Designing a minibinder against an SMI1/KNR4 family protein

The target is an SMI1/KNR4 family protein from Bacteroidota.

Target sequence: MTKIEILPLDGVEIENVGKISLGQSKSEVEQLLGQPSTNSNQNRLFYTDYEFRIDLDKNGKIEFIEFIYGPFPERTELSIYGINPFQIGADQLLEVLTEKNNGRIDNSEADYCFGFLNIAVGVWRDATPKDIEESIAEMKVNNEYEENKDWIEEDLTKAKNFWTIGIGIKNYYQ

Starting binder sequence: MTRFEEILEAILEKAREAYAATGKIDPVDVFFFIQNYYDLTKDPSERRKLRRAVEEKLRKELR

Predicted complex (target, then binder):
Amino acid sequence: MTKIEILPLDGVEIENVGKISLGQSKSEVEQLLGQPSTNSNQNRLFYTDYEFRIDLDKNGKIEFIEFIYGPFPERTELSIYGINPFQIGADQLLEVLTEKNNGRIDNSEADYCFGFLNIAVGVWRDATPKDIEESIAEMKVNNEYEENKDWIEEDLTKAKNFWTIGIGIKNYYQ
Amino acid sequence: MTRFEEILEAILEKAREAYAATGKIDPVDVFFFIQNYYDLTKDPSERRKLRRAVEEKLRKELR
Repeated sequence: MTKIEILPLDGVEIENVGKISLGQSKSEVEQLLGQPSTNSNQNRLFYTDYEFRIDLDKNGKIEFIEFIYGPFPERTELSIYGINPFQIGADQLLEVLTEKNNGRIDNSEADYCFGFLNIAVGVWRDATPKDIEESIAEMKVNNEYEENKDWIEEDLTKAKNFWTIGIGIKNYYQ
Repeated sequence: MTRFEEILEAILEKAREAYAATGKIDPVDVFFFIQNYYDLTKDPSERRKLRRAVEEKLRKELR
């Protein structure tokens, strides 16, 4: 497991590798991390080994870094503000980020997606526990629960946490 | 073809291309493909349905 410190408005520090800073160029990222995944293009660099995506602005500079394989990453162990964002429930993470942001929040897609404007942090999840509980209730009415139990219960567990966390340059969410 | 079906097929095609190129499908890469299209769907239940459909079809194709 690779330990990564997420530093809002600044970048990420990757244990035994170095720091990727917002505003760095594509060539600087590739010099430190090597070639990105074959799915990459000139605006998006995918790094499978670090479970994140790097978004580049129109000048080829990093504007956003997002960890995309939560809540149960296979390769990375994350820290932001002294906590692992994928090892605490969504409500607890929202409390921490709300306190650190101390300002406007884009909650137009709550409870799935939140943008914290002052710290330029974003979080996202595919479903809430309520969504999954409703699906389970419907499956039970239709006698479909037992054949789907393993995957729907896994989804319920995942829905308690956010799946992604990202950091951007100042004003990214504005 | 519906917009959902168009997006689903686009994701599956990217996964098949990666498989043809490398001989394997990394689950992290599958999620990369799916996430590229989440901004194109505004409905969270459709995002979940899309993810499930991709996983189900890839499991069948790789059996």

All structures and changes in binding described here are computed predictions, not laboratory measurements.

The first variant makes the edit L40P in a binder loop and is predicted to strengthen binding. L40 has no steady contact, whereas proline rests against target R44 and R53. Nearby, the backbone of binder Y38 gains a hydrogen bond to target R44, and binder T41 reaches target F64 and Y172. Proline restricts the backbone, so it may hold the loop in a shape that suits this surface. This variant becomes the best design so far.

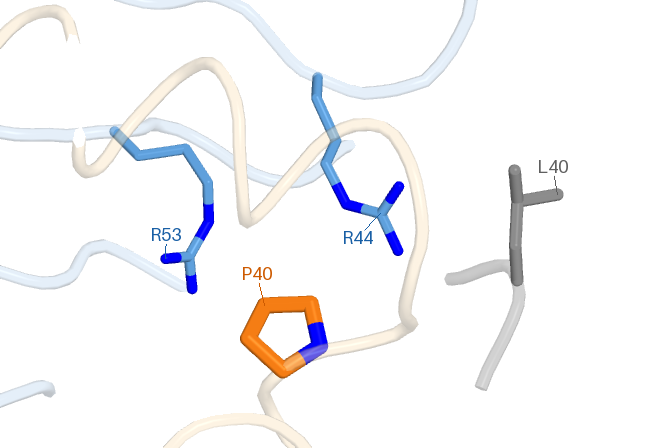
L40P beside target R44 and R53 (blue), with the old side chain in gray, the new one in orange and the old binder laid onto the new pose. Each close-up shows one of several predicted models, with close polar atoms joined by dashes; the text goes by what most predictions agree on, which may be fewer bonds.

Adding R52Q, in the binder's third helix, is computed to be unfavorable. Arginine lies against target D126, and glutamine keeps that contact while adding hydrogen bonds to the same residue. The contacts do not explain the decline, and R52 stays.

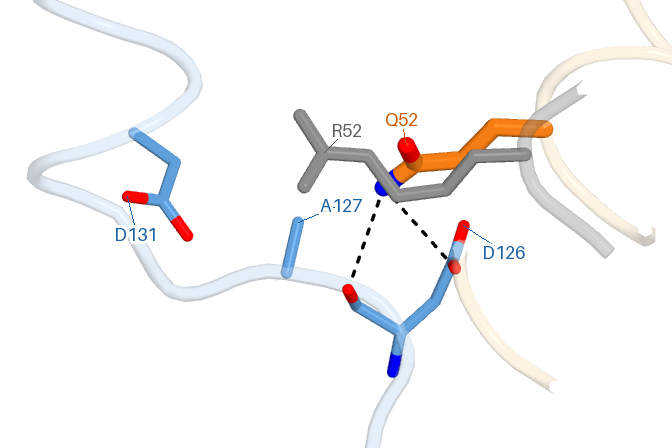
R52Q with target D126, A127 and D131.

The next variant pairs F32H in the second helix with K57Q in the third, and is predicted to be very harmful. Binder F32 normally nestles among target F46, Y47, T48, F52 and I68, a largely hydrophobic patch suited to a phenyl ring, while binder K57 has no lasting contact. The variant cannot be placed reliably on the target. The more polar histidine is the natural suspect, but the pair does not separate the two edits.

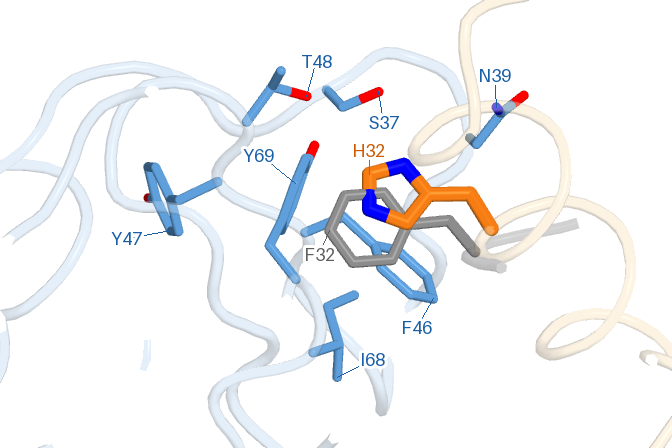
F32H with target residues including F46, Y47, T48 and I68.

F32D together with R48Q, in the third helix, is predicted to weaken binding greatly. Aspartate brings a charge to the same hydrophobic patch. Glutamine replaces an arginine that lies along target Y112, W124 and D126 and hydrogen bonds to the backbone of D126. Either edit could be costly, and with no dependable model of the complex, the new contacts are unknown. Both are dropped.

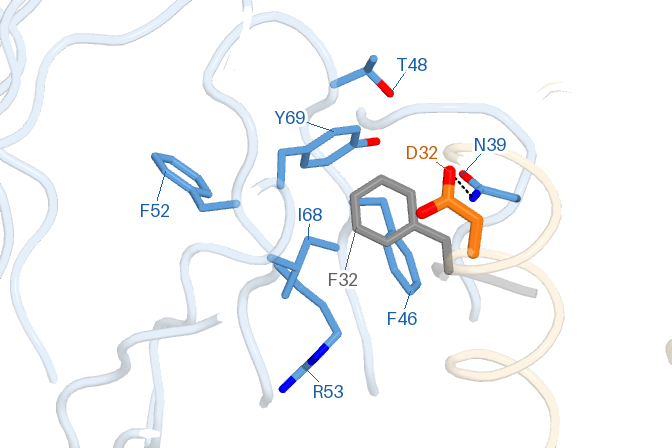
F32D with target residues including F46, T48, F52 and I68.

Two edits in the third helix, R47V and E55D, are computed to be highly favorable. Binder R47 forms a salt bridge with target E66 and a hydrogen bond to target T164, but also sits near the positive charge of target R53. Valine gives up all of these and keeps only the packing against target W124. At position 55, a glutamate with no steady contact becomes an aspartate close to target D155, an apparently unhelpful meeting of like charges.

Elsewhere, binder P40 now meets target E66 and W124, while binder N36 and Y38 lose hydrogen bonds. A compact valine may relieve repulsion and let the loop settle, although neither edit is tested alone. Both are carried into the best design so far.

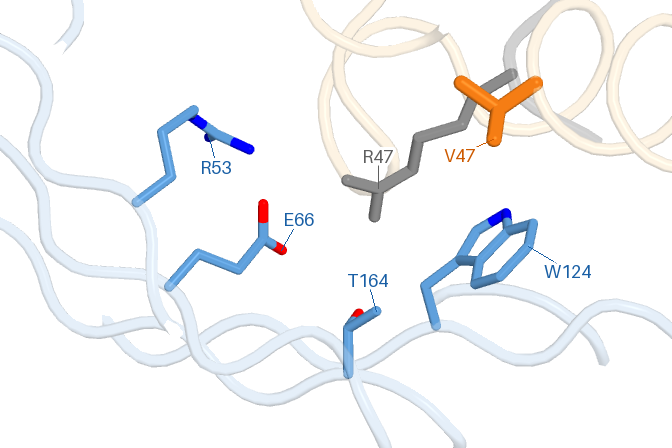
R47V with target R53, E66, W124 and T164.

In the second helix, N36Q is predicted to be harmful. Asparagine hydrogen bonds to target N39 and leans on target F46, whereas the longer glutamine only grazes them. Binder V28 and F32 also lose contacts, suggesting that in this design the extra length disturbs the seating of the helix. N36 is retained.

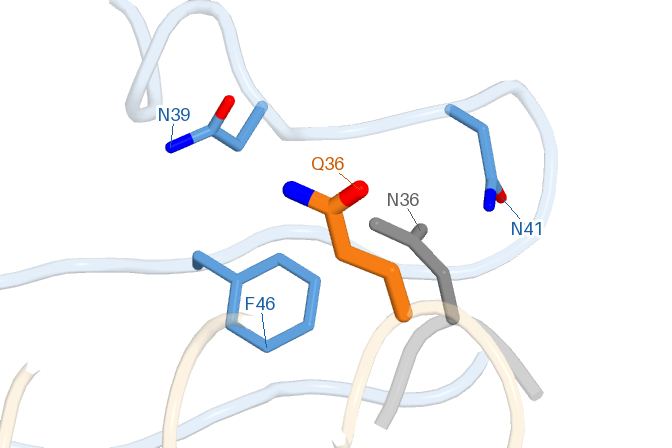
N36Q with target N39, N41 and F46.

Combining Q35E in the second helix with T41H in the following loop is predicted to be helpful. Glutamate turns a hydrogen bond with target R53 into a salt bridge, though it also lies near the negative charge of target E66. Histidine keeps threonine's contacts with target G122 and V123 and its hydrogen bond to target Y173. It leaves target C113, but packs against target F64 and adds hydrogen bonds to target E66 and T164.

A ring that can both donate and accept hydrogen bonds plausibly suits this partly polar site, but the gain belongs to the pair. Binder N36 also regains a hydrogen bond to the backbone of target N39. Both edits join the best design so far.

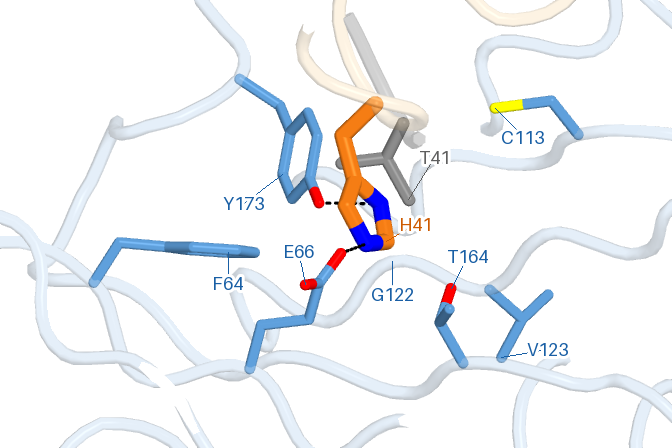
T41H with target F64, E66, C113, G122, V123, T164 and Y173.

A variant with F32V and V47A is computed to be strongly unfavorable. Valine at position 32 reaches only target N39 and F46, leaving most of the hydrophobic patch, and alanine at 47 scarcely reaches target W124. Binder D26 loses its salt bridge with target R75, and binder V28 loses packing too. Shrinking both side chains probably leaves too little nonpolar contact, and neither edit is kept.

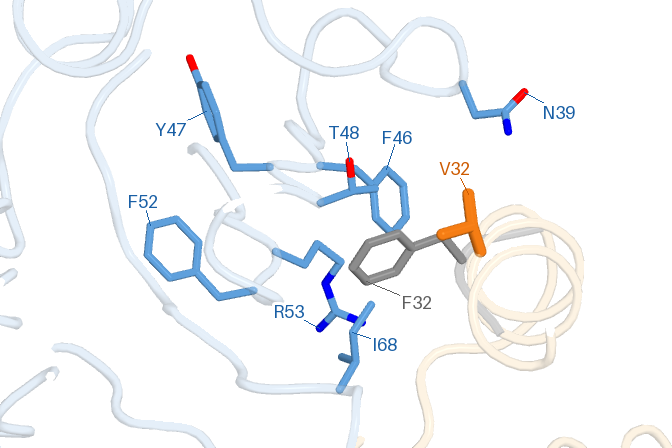
F32V with target residues including N39, F46, F52 and I68.

N36Q, now made in the design carrying E35 and H41, is predicted to be harmless, with no real gain. Glutamine loses the hydrogen bonds to the side chains of target N39 and N41, but keeps the one to the N39 backbone and still lies against target F46. Staying in contact may be why it is tolerated here and was not earlier. The best design so far is unchanged.

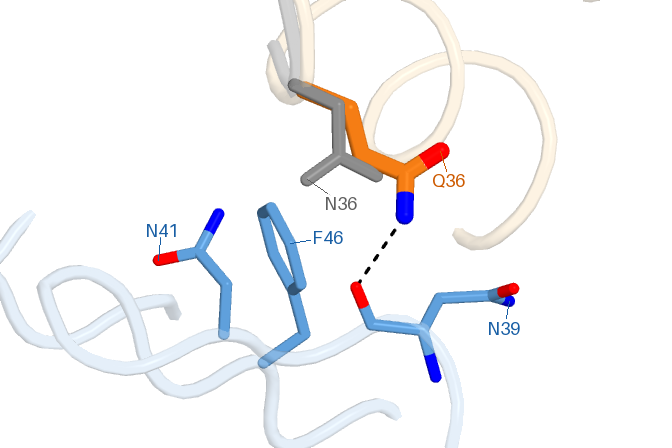
N36Q beside target N39, N41 and F46.

F32H with R52Q is predicted to weaken binding sharply. The edits replace the phenyl ring in the hydrophobic patch and remove the salt bridge that binder R52 now makes with target D126. No trustworthy bound arrangement emerges, so the loss cannot be traced to a particular contact. The variant is set aside.

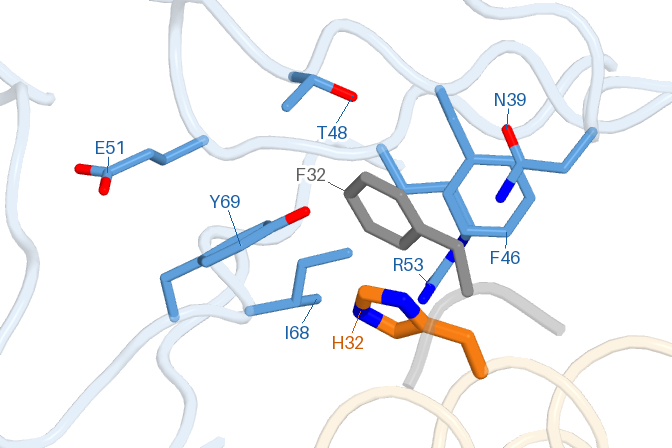
F32H with target residues including F46, T48, I68 and Y69.

The loop edit Y38A is computed to be neutral. Tyrosine only brushes target R44, as does alanine, so the large ring appears to contribute little at the interface. The salt bridge between binder R52 and target D126 disappears without evident cost. With nothing gained, Y38 stays.

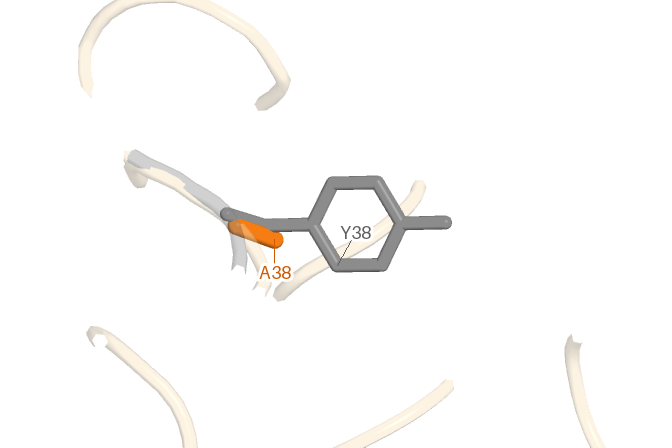
Y38A, with no target residue close enough to be drawn.

Making F31L and E35A together in the second helix is predicted to be very harmful. Binder F31 spans target I68, W124 and T164, whereas leucine reaches only W124. Alanine at 35 keeps the backbone hydrogen bond to target R44 and the contact with target F46, but loses the salt bridge to target R53. Binder D26 and V28 lose contacts as well. Reduced packing and lost charge pairing may both contribute, and the edits are discarded.

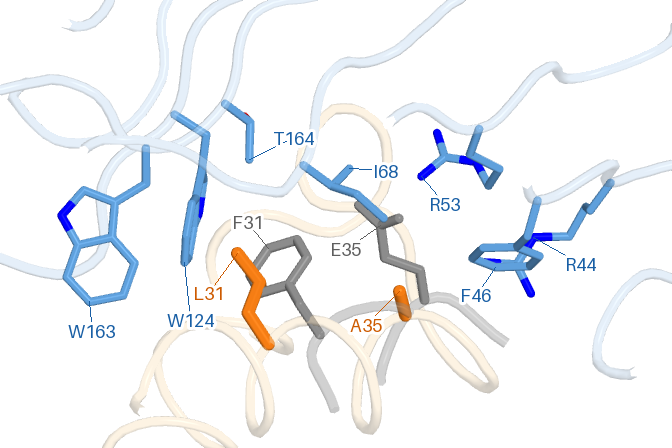
E35A and F31L with target residues including R44, F46, R53, I68 and W124.

D39E in the loop, with P44R in the third helix, is computed to be highly unfavorable. Binder D39 forms salt bridges with target R44 and R53, and glutamate keeps only the first. Binder P44 fits against target E109 and C113 and makes a backbone hydrogen bond to target W124. Arginine gains a salt bridge to E109 and lies along target Y112 and W124, but loses that hydrogen bond, and binder V28 and F31 shed contacts. The new charge pair apparently cannot offset a poorer overall fit, so neither edit goes forward.

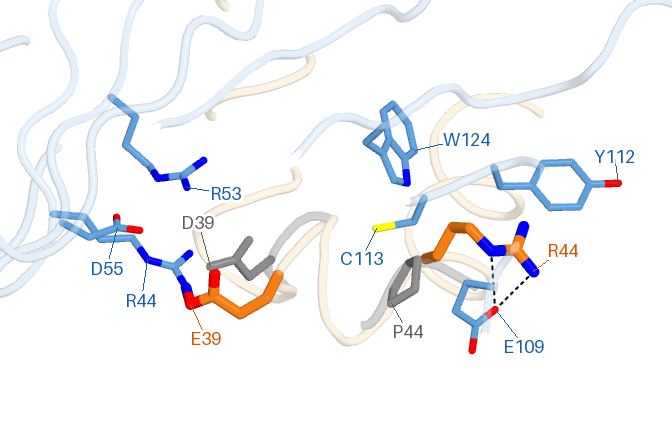
P44R and D39E with target residues including R44, R53, E109, Y112 and W124.

Pairing F32H with Y38A is predicted to leave binding about the same. Histidine touches target F46 and makes a backbone hydrogen bond to target N39, giving up the rest of the patch, while alanine at 38 remains at the fringe. The contacts do not explain why this pair is tolerated when the earlier F32H pairs fare so badly. The effect of histidine seems to depend on the accompanying edit. The best design so far keeps F32 and Y38.

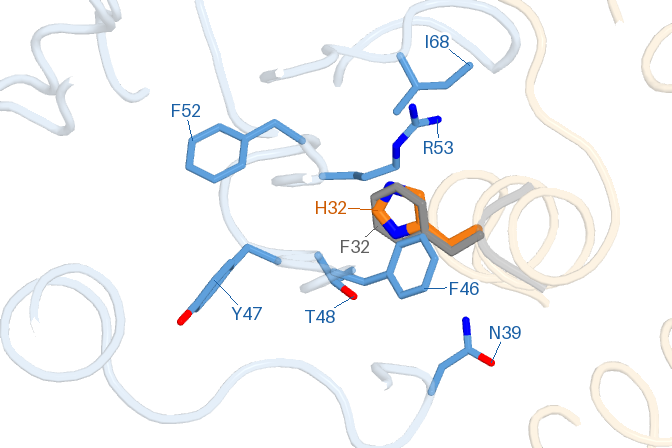
F32H with target residues including N39, F46, Y47, F52 and I68.

R52Q alone, made in the best design so far, is predicted to be harmless. Glutamine trades the salt bridge with target D126 for packing and a hydrogen bond to its backbone, apparently an even exchange, and is not adopted. This edit by itself therefore cannot account for the large loss when it is combined with F32H.

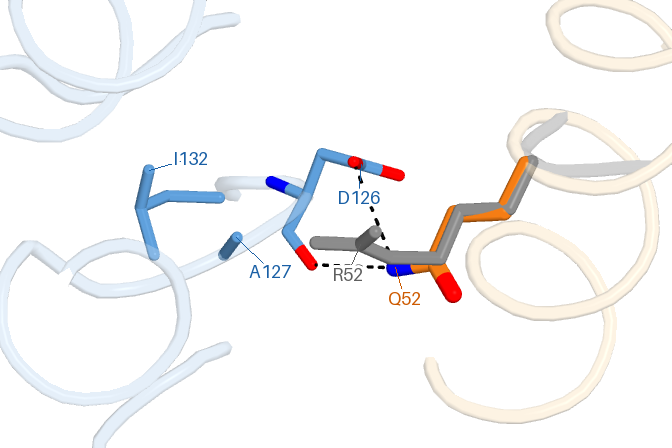
R52Q with target D126, A127 and I132.

The single edit R48L is predicted to weaken binding severely. Arginine lays its long side chain against target Y112, W124 and D126 and hydrogen bonds to the D126 backbone. With leucine, the binder has no reliable placement. Leucine is shorter, uncharged and unable to make a side-chain hydrogen bond, which suggests that hydrophobic bulk is not enough here. R48 stays.

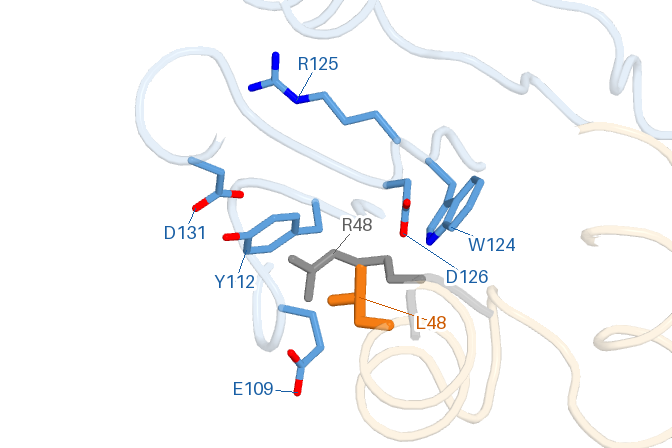
R48L with target residues including Y112, W124, R125 and D126.

K24R, in the loop before the second helix, combined with R52Q is computed to be neutral. Lysine has no steady partner, while arginine forms a salt bridge with target E74 but also approaches target R75, so attraction and repulsion may cancel. Glutamine at 52 again hydrogen bonds to target D126. Neither edit is taken up.

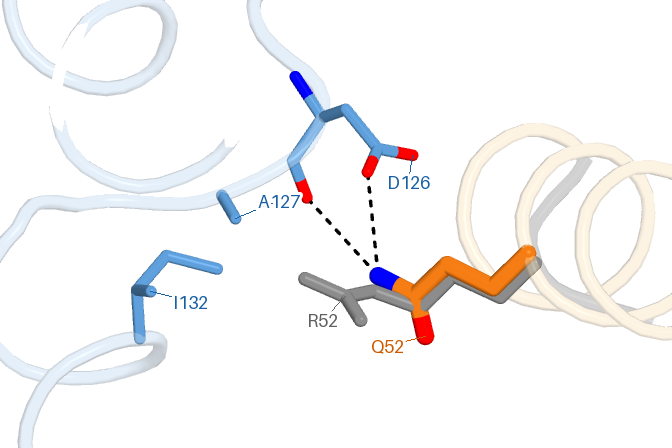
R52Q beside target D126, A127 and I132.

E13A in the first helix and R51N in the third are together predicted to be harmless, but bring no gain and are not kept. Position 13 makes no steady contact with either side chain. Binder R51 forms a salt bridge with target D126 and rests on target W163, and asparagine hardly reaches either, so these contacts appear dispensable.

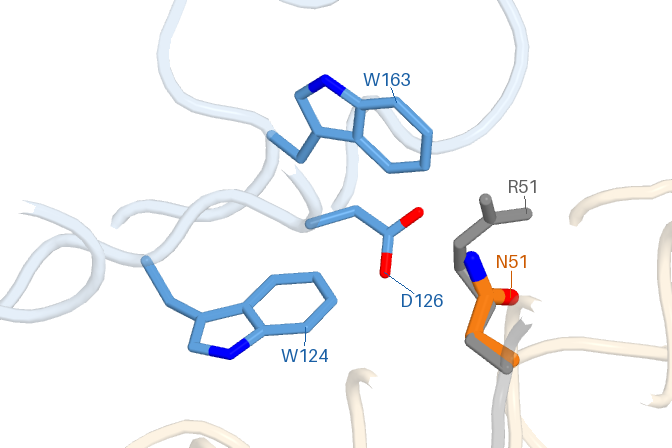
R51N with target W124, D126 and W163.

The best design overall carries L40P, R47V, E55D, Q35E and T41H. It is predicted to bind much more strongly than the starting design, and its interface is modelled with confidence.

Final binder sequence: MTRFEEILEAILEKAREAYAATGKIDPVDVFFFIENYYDPHKDPSEVRKLRRAVDEKLRKELR

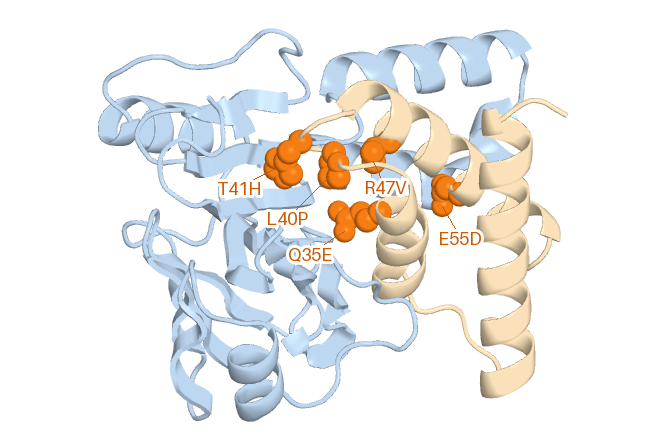
The final complex, with the target in pale blue, the binder in pale orange and the side chains that differ from the start as orange spheres.

The predictions favor a binder whose second helix presents large nonpolar side chains, with F32 in the patch around target F46, F52 and I68, and F31 reaching from target I68 to W124. Beside them, they favor acidic residues at binder positions 35 and 39 to pair with target R53, and asparagine at 36 to hydrogen bond with target N39. In the binder loop, they favor proline at 40 and histidine at 41, the latter bonding to target E66, T164 and Y173. In the third helix, binder P44, a compact V47 and the long, hydrogen-bonding R48 gather around target W124. Single edits support P40, R48 and, in one background, N36; the other preferences rest on pairs.

The predictions disfavor leucine at binder position 48, and the paired edits that shrink 31 and 35, shrink 32 and 47, or lengthen 39 and 44. Polar replacements for binder F32 are risky, although histidine is tolerated in one pairing. Binder positions 13, 24, 38, 51 and 52 accept the tested substitutions in at least some combinations, so the modelled salt bridges to target D126 seem to matter less than a close fit around target F46, R53 and W124.